Exploring substitutions in a minibinder against PhoU

The target is the phosphate-specific transport system accessory protein PhoU.

Target sequence: MRDVYQEQLDELAEALADMCTRVAEAMEKATRALLEADLQLAEEVITEDARVDELRALAEERAFALLALQAPVATDLRIVVSAIHGAGDIERMGDLALHVAQAARRRHPQAVLPEEVAPYFAEMGQVGVALARKAGDVIRTRDLARAAELESDDDAMDDLHRHMFTVLMDRDWQHGVGPAVDITLLARFYERYADHAVAVARRIVYVVTGRMPGSLTV

Starting binder: MTEEFEKIKAKAKEEFAELKKEIIESEDEDGDEEIDEEFIERFMDLIATTYEEFEDVSNDEKTEEIVLDLAKKFFKTFRPLLDARRR

Structure prediction before any mutation:
Amino acid sequence: MRDVYQEQLDELAEALADMCTRVAEAMEKATRALLEADLQLAEEVITEDARVDELRALAEERAFALLALQAPVATDLRIVVSAIHGAGDIERMGDLALHVAQAARRRHPQAVLPEEVAPYFAEMGQVGVALARKAGDVIRTRDLARAAELESDDDAMDDLHRHMFTVLMDRDWQHGVGPAVDITLLARFYERYADHAVAVARRIVYVVTGRMPGSLTV
Amino acid sequence: MTEEFEKIKAKAKEEFAELKKEIIESEDEDGDEEIDEEFIERFMDLIATTYEEFEDVSNDEKTEEIVLDLAKKFFKTFRPLLDARRR
């Protein structure tokens, strides 16, 4: 009966939304571990990351079972296909949060970031976490206007990421090559984290509209 | 150090050499801020992409140190080339 089928589709969407919550918490903790040189918090993020990969694999298994047993068409096919891709995007967000926590652990007990750049990474963390939580909300609600907000919200991350290049390449940079490499990689991790959150929202637009968005304009 | 690891390292060195060549061949004495920004972005992307490729092969601490050492060498070469363009 289609009632069980519809429940399976709903459970798949909820599983992805729950994954978004987990990777949002992971990046929030990783950013705090980075800024505060908190080894225990970094270790929590690193330990908990395996659960995100397990949830991705479970979501994929459920999606493949739906493809094989229910022969979904039209919107339902888009739901199942988008869930496979979206689970991958969210799992990569978890990996990026893991990399941030690993950077904090590697330098412990020393802070990774010079004080002058720490505020920018606090803001990158806040933007990234907000994007991840909004992506989860978009999965649950399928709200297209809210999905479009992620595109413009990501502009803040892009601006922060680009600004870090200016800071690192300023002739007055006094912190040496080691911190410059660390900051280059960290800024990339936050930028890619945000990119994957936007990709999740774009997949929901595809589910609802049937069209792959190039630009979300109203 | 594995065969895949040496391939990634060699690829990174080749891409960096191409970037250096393009910087030298496009030298403008006054510097073009848009061109300089493109070189900076390509350099940062090279560092980040190389790290990601190493991570795909191995994510242990020894691998990470090798990648960070390579990145430091690239930074030390890149910075003077960029600074010369901006004078």

All structures and binding outcomes here come from computational prediction, and none has been measured.

The first variant combines E64D and L68A in the binder's third helix, where Glu64 forms a salt bridge with the target's Arg106 and Leu68 rests against the same arginine. These substitutions are predicted to leave the binder less able to bind. No reliable pose emerges, so we can only guess that shortening both side chains removes support around Arg106. The starting design remains the reference, our best so far.

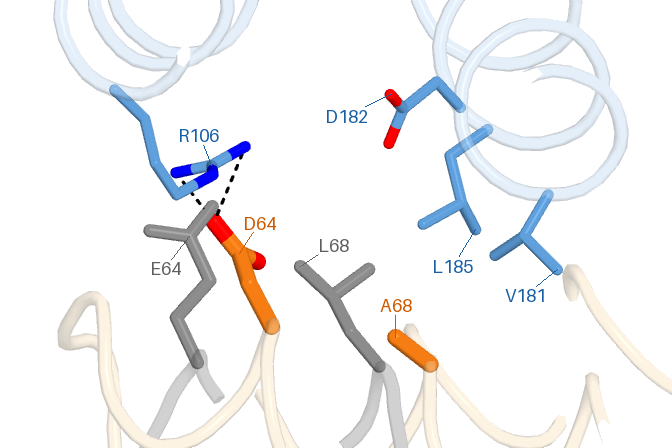
E64D and L68A near the target's Arg106, with old side chains in gray, new ones in orange and target residues in blue. The close-ups each come from a single predicted structure, whose polar contacts are dashed; the discussion ignores those that don't recur across predictions.

Next come E52L and D56E in the second helix. Glu52 makes a salt bridge with the target's Arg188, while Asp56 has no lasting contact. The predicted call: far better. Leu52 trades the salt bridge for packing on the target's Phe189, and Glu56 still stays clear. Covering an aromatic ring with a nonpolar side chain may help, though the pair is not tested separately. Both substitutions enter the reference.

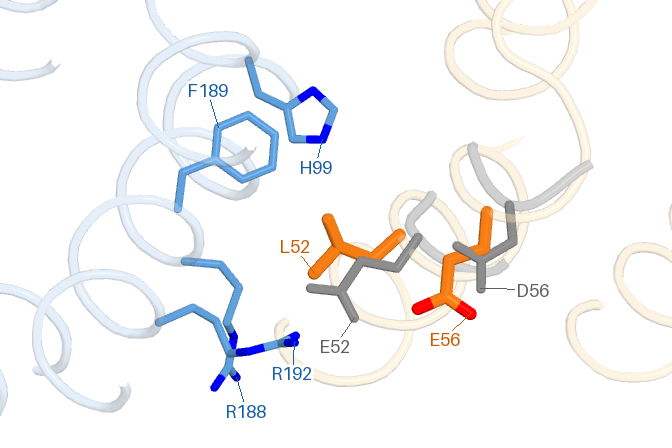
E52L and D56E with the target's His99, Arg188, Phe189 and Arg192.

E41V and A48E alter second-helix residues that lie against the target's Phe165 and Arg188, respectively. Predicted affinity drops sharply. Val41 only grazes the target. Glu48 hydrogen-bonds to the target's His161 and touches Phe165 and Arg188, but the binder's Leu52 comes off Phe189. The longer side chain may be displacing the helix, and the pair is discarded.

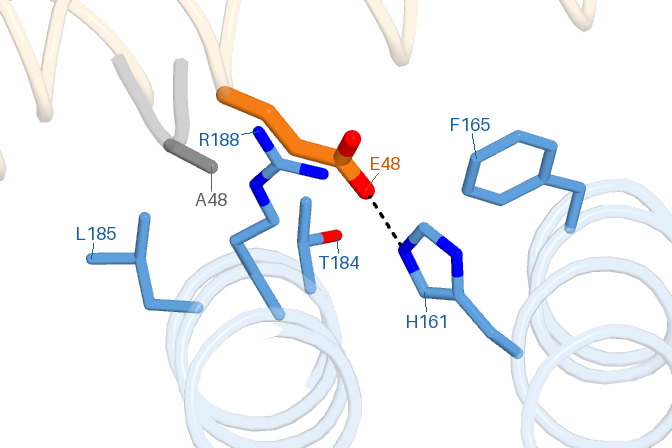
A48E among the target's His161, Phe165 and Arg188.

M44F and R79Y involve both helices. Met44 nestles among the target's Phe165, Leu168, Met169 and Thr184, while Arg79 touches Met169 and hydrogen-bonds to the target backbone from Leu168 to Arg171. Against the reference, the computed effect on binding is an improvement. Phe44 keeps the same neighbors, and Tyr79 retains Met169 and the Leu168 bond while reaching the target's Val177. Either ring could suit this largely hydrophobic patch. The reference now carries both, alongside E52L and D56E.

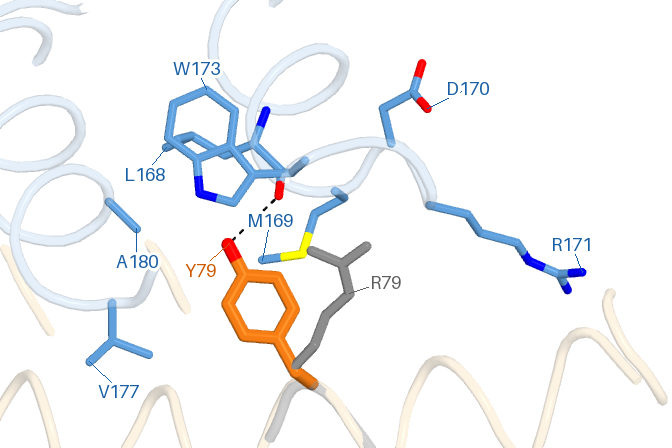
R79Y beside the target's Leu168, Met169, Arg171 and Val177.

A48E returns with L52D, replacing the alanine against the target's Arg188 and the leucine on its Phe189. This variant is expected to bind less well. Glu48 again finds the target's His161, and Asp52 forms salt bridges with Arg188 and Arg192, but the binder's Glu41 leaves Phe165. The new charge pairs apparently cannot offset disturbed packing, so the reference stands.

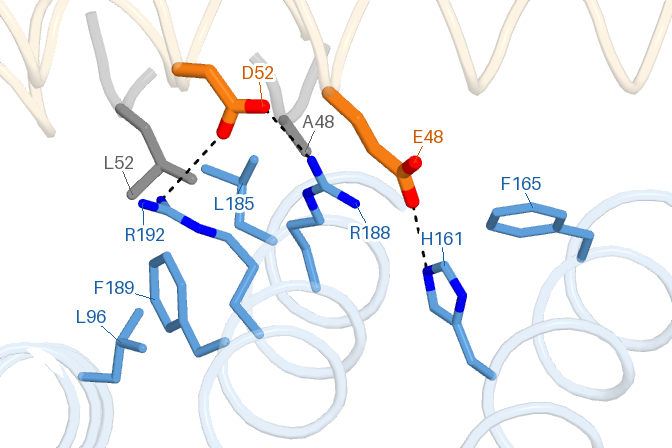
L52D and A48E near the target's His161, Arg188, Phe189 and Arg192.

E64Q and Y79D fall in the third helix. Glu64 now only brushes the target's Arg106, whereas Tyr79 engages Leu168, Met169 and Val177. The model's call: far worse. Gln64 hydrogen-bonds to Arg106, but Asp79 makes no stable contact, and the binder's Phe43 and Phe78 lose Met169. A short, charged side chain probably leaves this hydrophobic patch poorly covered.

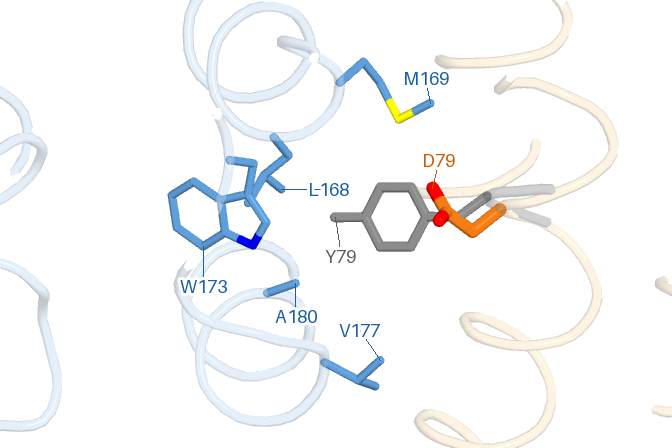
Y79D with the target's Leu168, Met169 and Val177.

L68R and L82V replace third-helix leucines that touch the target's Arg106 and Met169, respectively. Predicted affinity is roughly maintained. Val82 still reaches Met169. Arg68 forms a salt bridge with the target's Asp182 but also approaches Arg106 and Arg107, so attraction and repulsion may cancel. Neither substitution is kept.

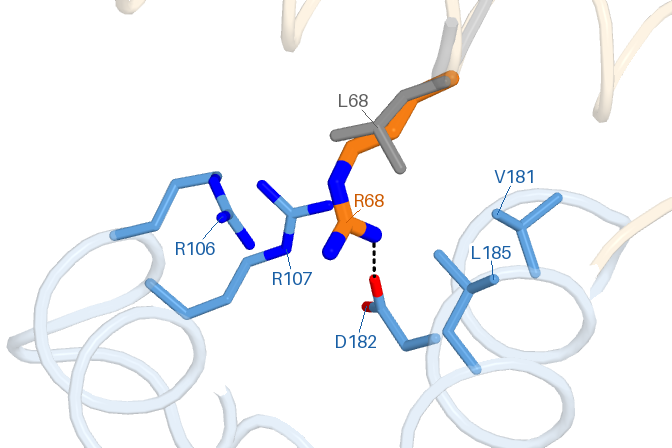
L68R among the target's Arg106, Arg107 and Asp182.

A48V and F78M change the alanine against the target's Arg188 and a third-helix phenylalanine on its Met169. The modelled effect on binding is a large reduction. The complex cannot be placed with confidence, so contacts offer no explanation. Branched valine might crowd the site or weaken the helix, and losing the ring at 78 could also matter.

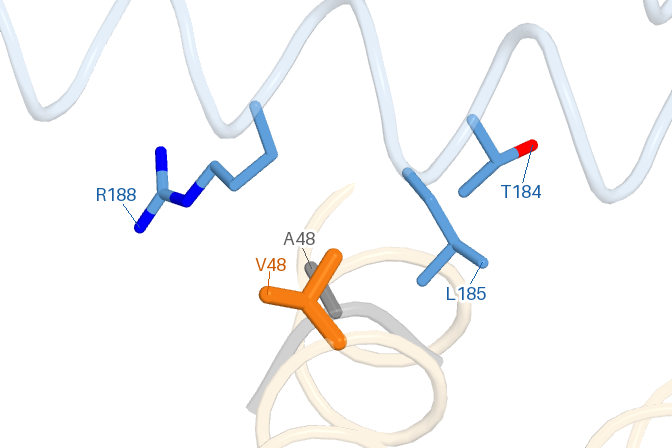
A48V near the target's Thr184, Leu185 and Arg188.

Y51F and K72A follow. Tyr51, in the second helix, lies on the target's Leu185 and Phe189, and Lys72, in the third, touches Val177. The variant is predicted to bind about as well as the reference, which stays. Phe51 preserves the packing, while Ala72 makes only glancing contact. Neither the tyrosine hydroxyl nor the long lysine chain appears essential.

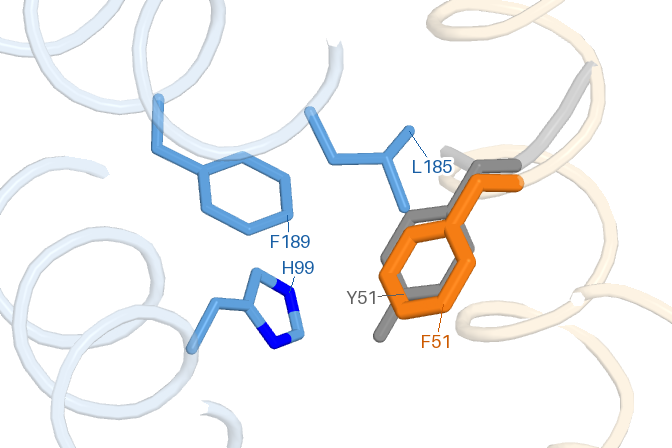
Y51F with the target's His99, Leu185 and Phe189.

D30K changes a binder loop residue with no steady target contact, and A48L changes the alanine facing the target's Arg188. The computed call: worse. Lys30 stays away from the interface. Leu48 touches Arg188, but the binder's Leu52 again loses Phe189. With acidic and nonpolar replacements both appearing in poorer variants, size looks like the problem at 48.

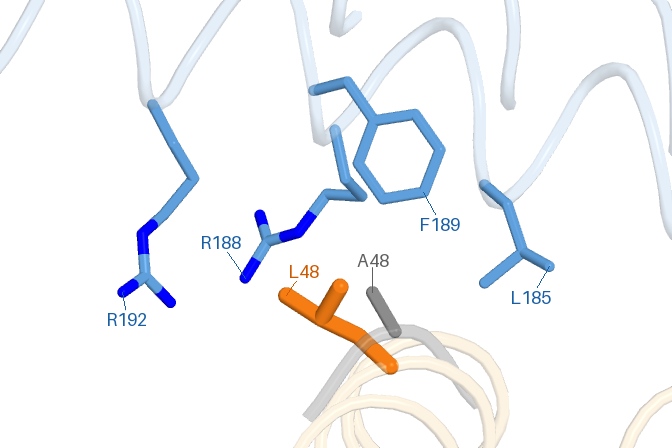
A48L beside the target's Leu185, Arg188 and Phe189.

L52D and L68R now appear together, replacing the leucines on the target's Phe189 and Arg106. Predicted affinity holds about level, and the reference is unchanged. Asp52 pairs with the target's Arg188 and Arg68 with Asp182. The binder's Glu55 gains a salt bridge to Arg192, while its Tyr51 slips off Leu185. Polar contacts seem able to compensate here, which points toward A48E as the liability in the earlier L52D variant.

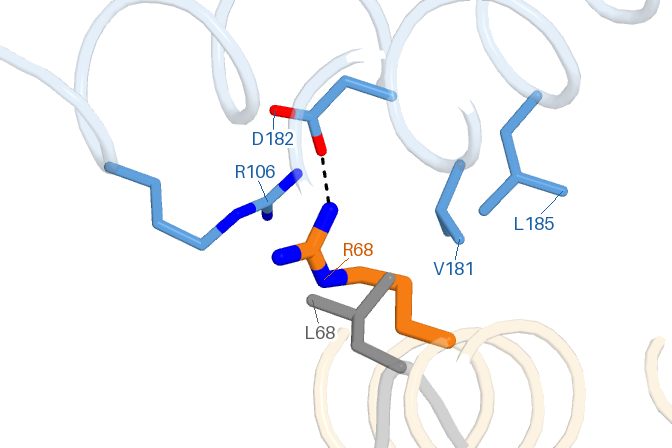
L68R with the target's Arg106, Val181, Asp182 and Leu185.

D45E and L52F enlarge two second-helix residues: Asp45, salt-bridged to the target's Arg188, and Leu52, on its Phe189. Binding is computed to fall steeply relative to the reference. Glu45 keeps the salt bridge, and Phe52 touches the target's Leu96, Phe189 and Arg192. These contacts do not explain the loss, although extra bulk might strain the fit.

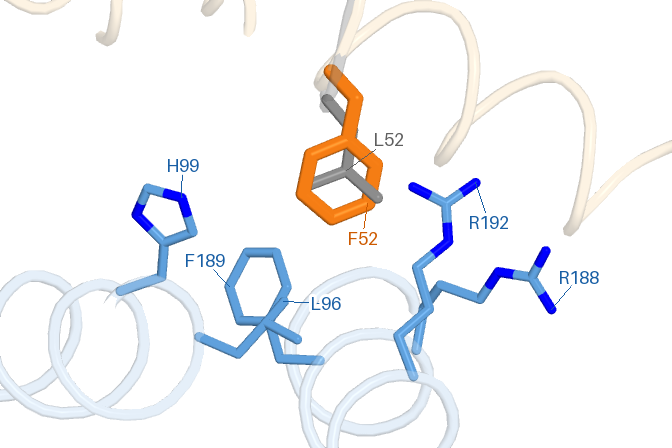
L52F among the target's Leu96, Phe189 and Arg192.

E41D shortens the residue on the target's Phe165, and F75Y adds a hydroxyl to a third-helix ring seated on its Val177, Ala180 and Val181. The variant is expected to be much less able to bind. Asp41 holds its contact and Tyr75 adds the target's Met169, but the binder's Tyr79 loses both Val177 and its backbone hydrogen bond. The new hydroxyl may be unsettling this neighbor.

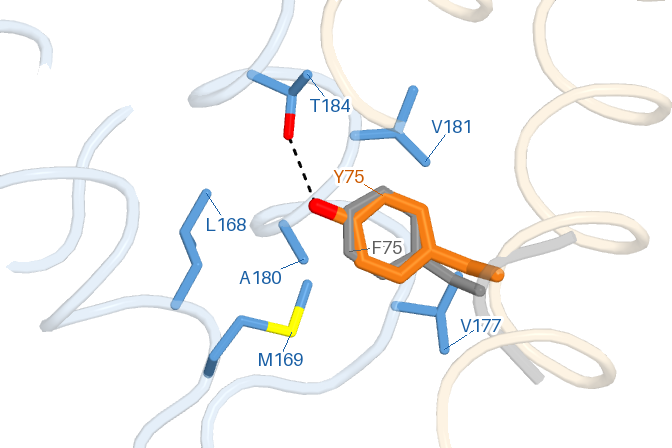
F75Y with the target's Met169, Val177, Ala180 and Val181.

I40V and Y51F trim second-helix residues. Ile40 touches the target's Phe165 and Met169, and Tyr51 its Leu185 and Phe189. The predicted call: no real difference. Both replacements keep those partners, though the binder's Phe43 loses Met169. Small trims that preserve nonpolar packing seem tolerated here, but neither is adopted.

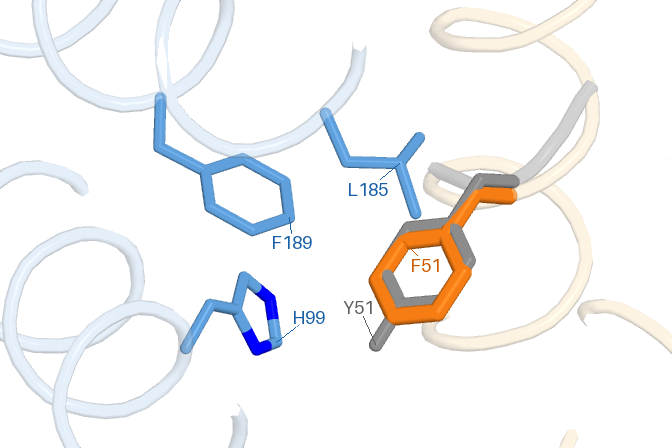
Y51F against the target's Leu185 and Phe189.

F75Y is paired next with L82I, changing the ring on the target's Val177, Ala180 and Val181 and the leucine on its Met169. Modelled affinity worsens. Tyr75 hydrogen-bonds to the backbone of the target's Leu168, the binder's Tyr79 loses that same bond, and Ile82 drifts out of contact. The tyrosines may be competing, although Ile82 could share the blame.

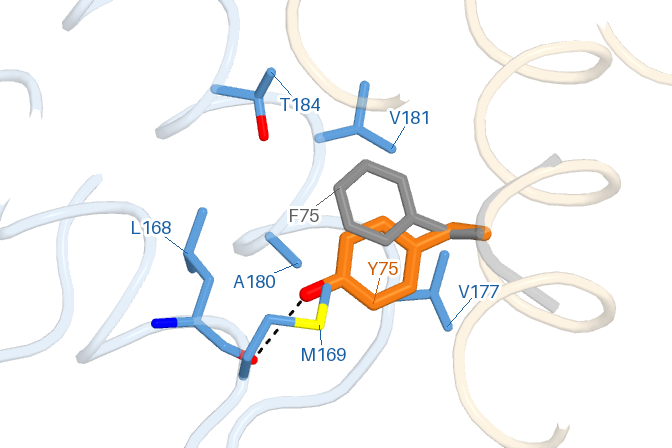
F75Y near the target's Leu168, Met169, Val177 and Ala180.

E55L and F75L replace a second-helix glutamate against the target's His99 and the phenylalanine on its Val177, Ala180 and Val181. The predicted effect is a large reduction in binding. Leu55 still touches His99, but Leu75 no longer reaches Val181. Leucine may underfill the site at 75, and removing the charge at 55 may also cost something.

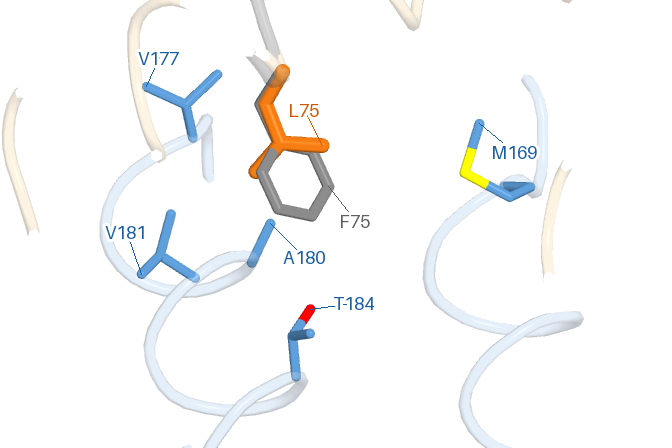
F75L beside the target's Val177, Ala180 and Val181.

L52F and A71W put aromatic rings in place of the leucine on the target's Phe189 and a third-helix alanine on its Val181. This variant is predicted to bind far less well. Phe52 spreads onto the target's Leu96, Arg188 and Arg192, and Trp71 onto Val177 and Ala180. Broader contact again brings no benefit, perhaps because bulky rings keep the helices from settling.

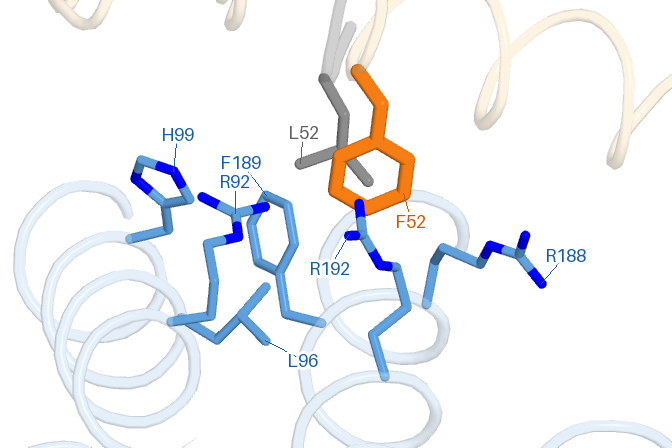
L52F with the target's Leu96, Arg188, Phe189 and Arg192.

I40M and Y51K replace the isoleucine on the target's Phe165 and Met169 and the tyrosine on its Leu185 and Phe189. The computed call: far worse. There is no trustworthy pose to inspect. Since phenylalanine is tolerated at 51, swapping the ring for a positive charge on this arginine-rich face is a plausible cause, though Met40 may contribute.

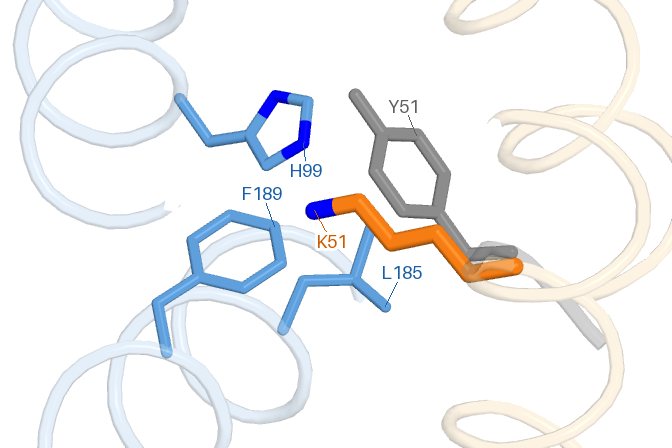
Y51K, overlaid on the reference pose, with the target's His99, Leu185 and Phe189.

The best design overall carries M44F, E52L, D56E and R79Y. It has a confidently modelled interface and is predicted to bind far better than the starting binder.

Final binder: MTEEFEKIKAKAKEEFAELKKEIIESEDEDGDEEIDEEFIERFFDLIATTYLEFEEVSNDEKTEEIVLDLAKKFFKTFYPLLDARRR

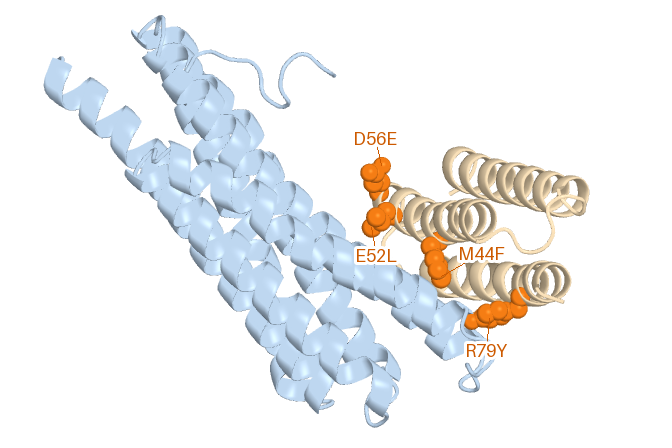
The final complex, with the target in pale blue, the binder in pale orange and side chains that differ from the start as orange spheres.

Against PhoU, the predictions favor close-fitting hydrophobic coverage of the target's Phe165, Leu168, Met169, Val177 and Val181. The binder supplies this with Phe44, Phe75 and Tyr79, supported by Ile40, Phe78 and Leu82, and Tyr79 adds a backbone hydrogen bond. Near the target's Leu185, Arg188 and Phe189, they favor a small alanine at binder position 48, either tyrosine or phenylalanine at 51 and leucine at 52, where aspartate can also be accommodated. The binder's Asp45 provides a salt bridge to Arg188.

Because the substitutions come in pairs, individual blame remains uncertain. Still, the predictions argue against larger residues at binder positions 48 and 71, phenylalanine at 52, tyrosine or leucine at 75, lysine at 51, aspartate at 79 and shortening 64 and 68 together. A new contact seems worth little when it dislodges a well-placed neighbor.